A nanobody against an acetyltransferase

The target acetyltransferase: MKSLLRDDVLKGRKPFTWRRILLRCWRQPGKRFIVWWRIANCLFLQGGTFRRWAAFRINRKLESQYNTEIMLGADIGGGFRITHFHGVVITHNVVIGKNLLIRQNTTIGTKNNYGDRLITIGDNVNIGANSCIIGDQITIGDNVTIGAMSFINKDIPSNCTVYTEKVLSIKVAAAK

The starting nanobody: EVQLVESGGGLVQAGGSLRLSCVASGITDSLKNMAWYRQPPGNERDWVATITDRATRYADSVKGRFTVSRDNAKNTLYLQMNSLEPEDTATYYCWDYTRRIWGQGTLVTVSS

The predicted pose of the binder on its target:
């Protein structure tokens, strides 16, 4: 947890202290979500009835306050950034590397509600706004940029840019 | 009730090798999406390797040295650890993504 918070909040530039974390949360309210989510996830992963109860309570508050649901049990590497806290949803069935950047109205989710499911995402992945990664077993490599409004349901190799092609139609209204 | 039991840990000299096992009991299905994590002394659990039906994935610190595999006939997950370094000293845990359960852990100590 401490190394993850150092990477998330202090960008790995200064040694971890709770005072530095609290100061950054005061100056940058968006960092508050990441700090509390990391605490909740750490409690959940340690196990025990009380710790899991506390973790779920924290995560419900975060969902309500930030319109962002990251399910407990998700494995997300350090340097995790959310640009805008509006409609971000991430399933617990993930292993995500370092420096994930995710934008608003974006979903990483499974297709089914049962069975073996895992979405694997590498390091330095940048996900554009209003995009979806939906599948029960998807592997996305390192250094991938996903364009805005993209639907990803296939494996994506490392070192590429991927986007869903869009066709824009413009019809000029008839003069009255 | 499904239980995961790790074994194969111990003391080894730097440059040595160990093979860890994680045996699942109480399973009616085969093992699917599984992982190895490790917890160095005084630190939190770090991801090591993941195995799925489609792929394997490794943390950068262990790539080329560690190999994850499974034997579904024995409901056993393996971690082959080669070229061990003192930094690999940790308690190693297996994780079942589907059932969200941990094993008890097995201690690996790498001496210089």
């Amino acid at each position: 947890m401490k190394s993850l918070l150092r990477d998330d909040v202090l960008k790995g530039r200064k040694p971890f202290t709770w005072r530095r974390i609290l100061l950054r949360c005061w100056r940058q309210p968006g960092k508050r979500f990441i700090v509390w989510w990391r605490i909740a996830n750490c409690l959940f992963l340690q196990g025990g009835t009380f710790r899991r109860w506390a973790a779920f309570r924290i995560n419900r508050k975060l969902e309500s306050q930030y319109n962002t649901e990251i399910m407990l049990g998700a494995d997300i590497g350090g340097g995790f950034r959310i640009t805008h806290f509006h409609g971000v949803v991430i399933t617990h069935n993930v292993v995500i590397g370092k420096n994930l950047l995710i934008r608003q109205n974006t979903t990483i989710g499974t297709k089914n509600n049962y069975g073996d499911r895992l979405i694997t995402i590498g390091d330095n992945v940048n996900i554009g706004a209003n995009s979806c990664i939906i599948g029960d077993q998807i592997t996305i490599g390192d250094n991938v940029t996903i364009g805005a409004m993209s639907f990803i349901n296939k494996d994506i190799p490392s070192n590429c840019t991927v986007y869903t092609e869009k066709v824009l139609s413009i019809k000029v209204a008839a003069a009255k | 009730e499904v239980q995961l039991v790790e074994s194969g840990g111990g003391l080894v000299q730097a440059g040595g090798s160990l093979r860890l096992s994680c045996v699942a009991s109480g399973i009616t299905d085969s093992l699917k999406n599984m992982a190895w994590y490790r917890q160095p002394p005084g630190n939190e659990r770090d991801w090591v390797a993941t195995i799925t039906d489609r792929a394997t994935r490794y943390a950068d610190s262990v790539k080329g040295r560690f190999t994850v595999s499974r034997d579904n006939a024995k409901n056993t997950l393996y971690l082959q650890m080669n070229s061990l370094e003192p930094e690999d000293t940790a308690t190693y845990y297996c994780w079942d993504y589907t059932r969200r359960i941990w094993g008890q852990g097995t201690l690996v100590t790498v001496s210089s």

The site combined hydrophobic residues (F44, L45, V95, L118) with a series of aspartates (D75, D116, D142, D155). The nanobody met it with all three CDR loops and several framework residues. Residues are numbered sequentially along each chain, not by an antibody scheme. All structures and binding effects here were computed, not measured, and may be mistaken. Each variant was compared with the parent sequence, the best design up to that point.

We began in CDR3 with Y97->R, replacing a tyrosine that rested against the target's V95 and L118. The variant was predicted to bind worse. The complex could no longer be modelled with confidence, perhaps because a charged side chain was a poor substitute for a ring on this hydrophobic surface.

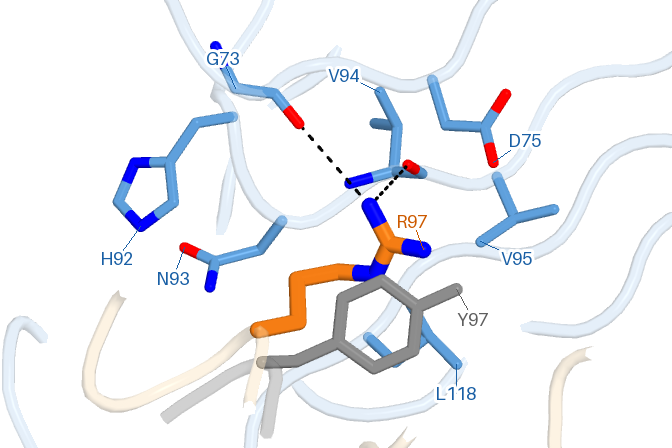
Y97->R near the target's D75, V95 and L118, with the old side chain gray, the new one orange and target residues blue. Throughout, dashed lines are the polar contacts of just the one model drawn; the text follows the consensus of the predictions, so the two can differ.

In CDR2, D53->Y changed an aspartate that only grazed the target's Q137. This scored below the parent sequence. No reliable binding arrangement emerged, so the contacts offered no explanation.

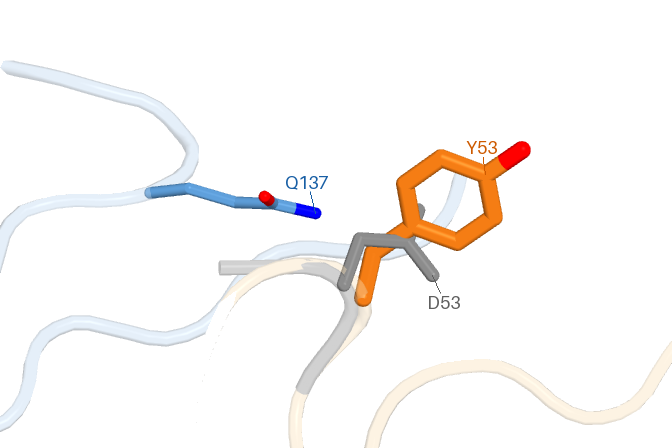
D53->Y beside the target's Q137, with the variant laid onto the parent's pose.

Next came R54->K + A55->T. The arginine hydrogen-bonded to the backbone of the target's Q137 and formed a salt bridge with D155, while the alanine brushed T139. The pair came out ahead in the prediction and became the parent sequence. Lysine kept both polar interactions and also packed against D155, and threonine lay lightly against T120. Elsewhere, the binder's R57 gained a salt bridge with the target's D123, and the binder's D60 no longer sat close to that like charge. Improved electrostatics may have helped, though neither mutation could be credited alone.

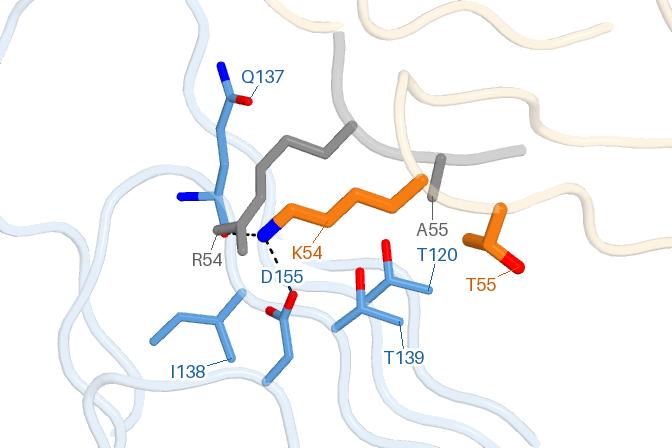
R54->K + A55->T among the target's T120, Q137, T139 and D155.

K32->R + T52->M altered a CDR1 lysine lying against the target's D116 and a CDR2 threonine just reaching L118 and T120. The result was a poorer predicted binder. Arginine still met D116 and methionine packed on L118, but the binder's K54 lost its hold on Q137 and D155. That loss may have outweighed the added packing.

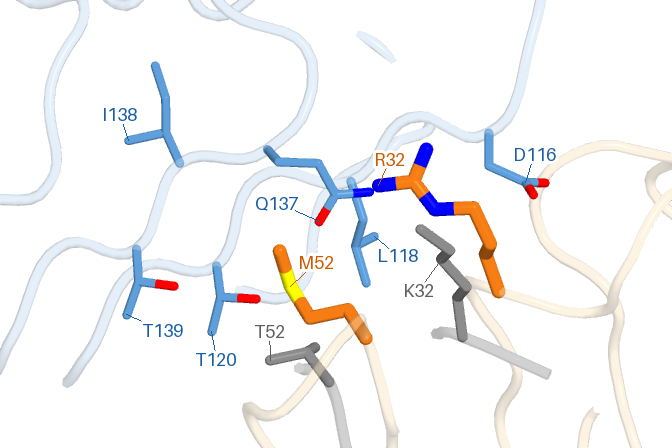
K32->R + T52->M with the target's D116, L118, T120 and Q137.

T52->L changed the same lightly engaged threonine on its own. It was predicted to diminish binding. Leucine settled against the target's L118 and T120, yet the binder's K54 again lost Q137 and D155. In this sequence, a larger residue at 52 seemed to come at the expense of its neighbor in the loop.

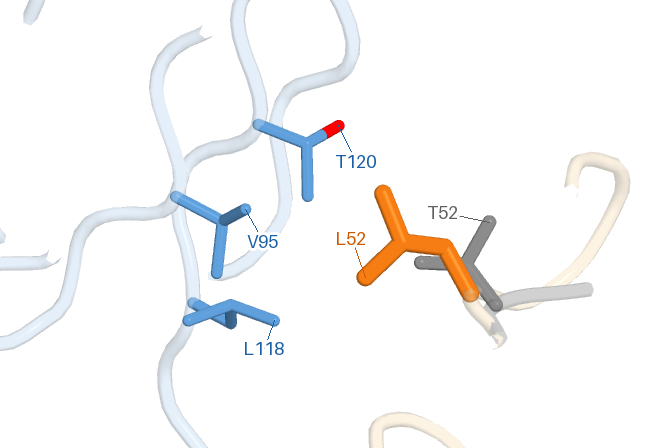
T52->L near the target's V95, L118 and T120, with the parent laid onto the variant's pose.

With K32->I, the lysine against the target's D116 became hydrophobic. Predicted binding was about the same, and the parent sequence stayed. Isoleucine also packed on D116, suggesting that the charge at 32 contributed little at this stage.

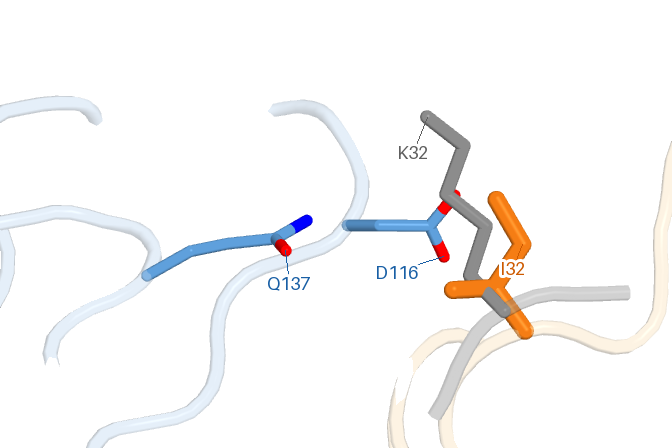
K32->I with the target's D116 and Q137.

D53->Q returned to the aspartate that skimmed the target's Q137. The variant scored level with the parent sequence and was not kept. Glutamine made a hydrogen bond to Q137, while the binder's K54 stopped packing on D155. An exposed hydrogen bond often adds little, because water can satisfy the same groups.

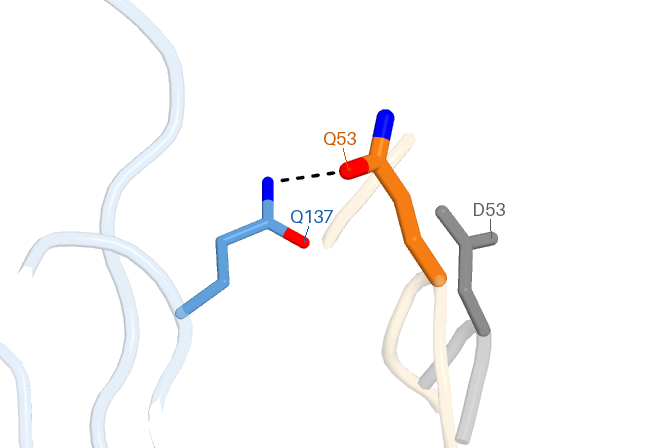
D53->Q beside the target's Q137.

K54->T replaced the lysine that engaged the target's Q137 backbone and D155. It came out behind in the prediction. Threonine found a hydrogen bond to T139, but a short, neutral side chain could not supply the salt bridge to D155, which was the likely cost.

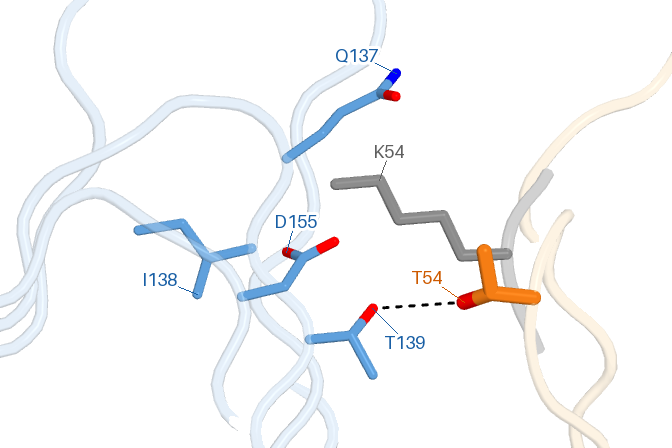
K54->T among the target's Q137, T139 and D155.

Also in CDR2, T50->K changed a threonine packed against the target's V95. This mutation was predicted to boost binding and was carried forward. The lysine formed a salt bridge with the target's D75, which gave up its hydrogen bond to the binder's Y37. The binder's W95 gained packing on L45, while K54 lost its bond to the Q137 backbone. Giving D75 an oppositely charged partner probably more than paid for these losses.

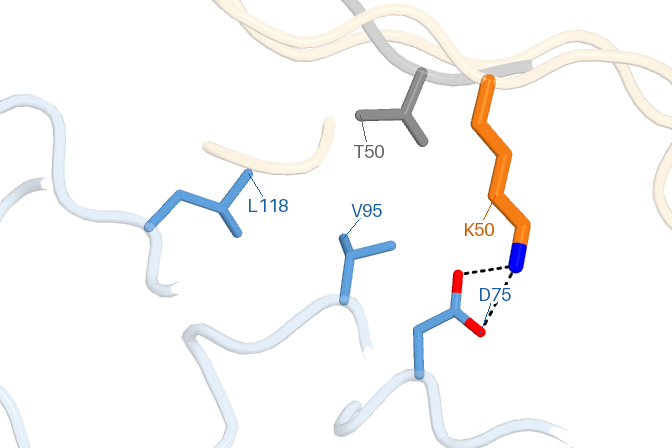
T50->K with the target's D75, V95 and L118.

In CDR3, T98->K replaced a threonine that packed against and hydrogen-bonded to the target's D116. The variant was a better predicted binder and became the parent sequence. Lysine preserved the packing and traded the hydrogen bond for a salt bridge. The positive charge plausibly mattered all the more because the binder's own D29 now lay near D116.

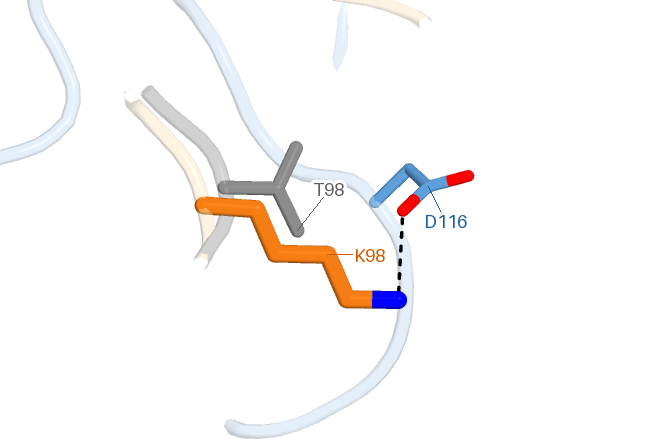
T98->K beside the target's D116.

T55->G + K98->T changed a threonine at the fringe of the target's T120 and T139, along with the binder lysine paired with D116. The combination scored far below the parent sequence. Glycine made no lasting contact, T98 went back to hydrogen bonding, and a salt bridge from the binder's K32 to D116 also disappeared. Losing these charge pairs probably hurt, and glycine may have loosened CDR2, but the two effects could not be separated.

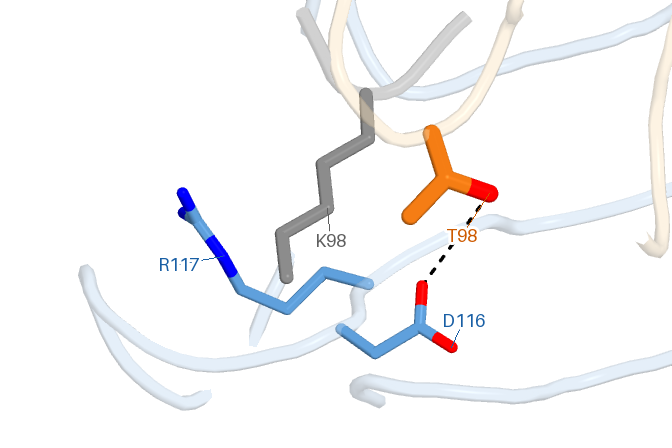
K98->T, one of the two mutations, near the target's D116 and R117.

K54->R restored the original arginine in place of a lysine whose remaining contact was the salt bridge to the target's D155. It was predicted to bind worse. Arginine made the same bridge, so the contacts did not explain the preference for lysine.

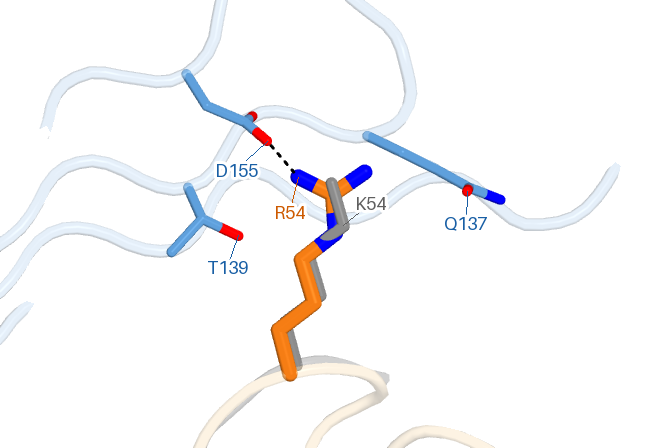
K54->R with the target's Q137, T139 and D155.

K50->H exchanged the lysine paired with the target's D75 for a shorter, mostly neutral residue. This came out far behind in the prediction. Histidine packed on the target's V95, much as threonine had, and the binder's Y37 regained its hydrogen bond to D75. The salt bridge to D75 was gone, as was the one between the binder's K98 and D116. Position 50 appeared to need a long, positive side chain.

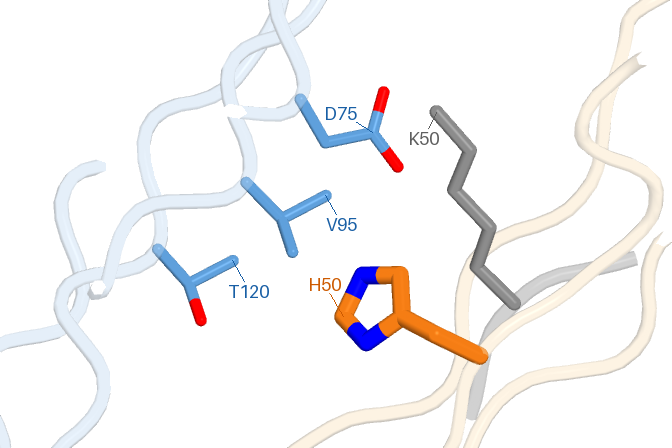
K50->H among the target's D75, V95 and T120.

T52->L was then tried in the current parent sequence, where the threonine packed on the target's L118. This time it was predicted to bind better, and it was kept. Leucine spanned the target's V95 and L118, and the binder's R100 gained a hydrogen bond to N93. The binder now carried K50 and K98, and its K54 had already let go of Q137. Leucine may therefore have had less to disrupt, and could cover the V95 surface that T50 once touched.

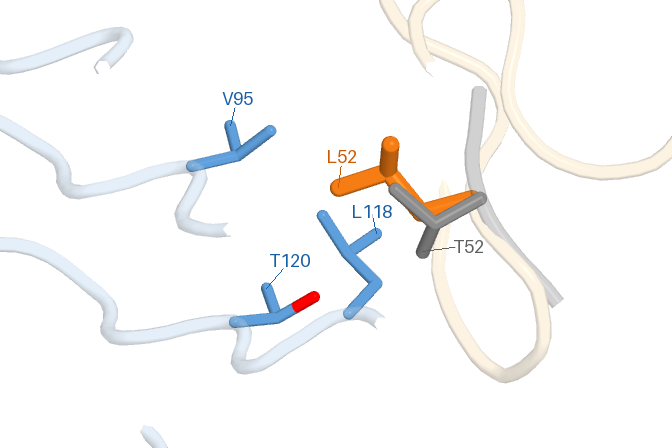
T52->L with the target's V95, L118 and T120.

Y97->E replaced a tyrosine that now packed on the target's V95 and D75 and hydrogen-bonded to the latter. The variant was a far poorer predicted binder, and the modelled complex became unreliable. Glutamate would have removed the ring and brought a negative charge toward D75. Since arginine had also lost ground here, the aromatic packing probably mattered in its own right.

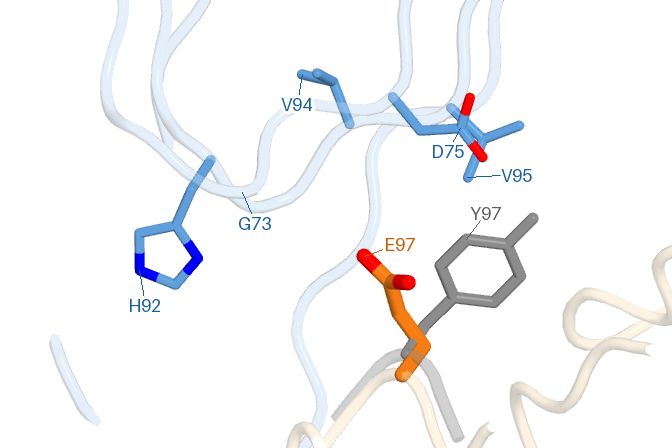
Y97->E near the target's D75, H92 and V95.

The best design carried T50->K + T52->L + R54->K + A55->T + T98->K. It was predicted to bind far better than the starting nanobody, with a confidently modelled interface.

Its sequence: EVQLVESGGGLVQAGGSLRLSCVASGITDSLKNMAWYRQPPGNERDWVAKILDKTTRYADSVKGRFTVSRDNAKNTLYLQMNSLEPEDTATYYCWDYKRRIWGQGTLVTVSS

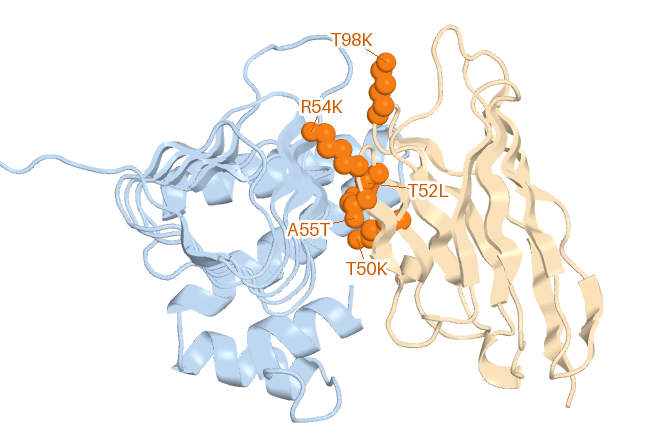
The whole final complex, with the target pale blue, the binder pale orange and the side chains that differ from the start as orange spheres.

The predictions favored a binder that covered the target's V95 and L118 and met the surrounding aspartates with positive charges. That meant lysine at binder position 50 for D75, lysine at 98 for D116, and tyrosine at 97 against V95 and D75. Leucine at 52 suited the hydrophobic patch, but was favored only in the sequence carrying those two lysines. At 54, lysine was preferred to arginine or threonine, although its bridge to D155 was not among the final model's contacts.

Unmutated binder residues completed the modelled interface: E44 against the target's M1 and K2, R57 paired with D142, D60 paired with the target's K98, W95 and W102 at L45, and R100 at F44, H92 and N93. Isoleucine at 32 and glutamine at 53 were tolerated without predicted gain. The predictions argued against a charge of either sign at 97, tyrosine at 53, and giving up the salt bridges to D75 and D116.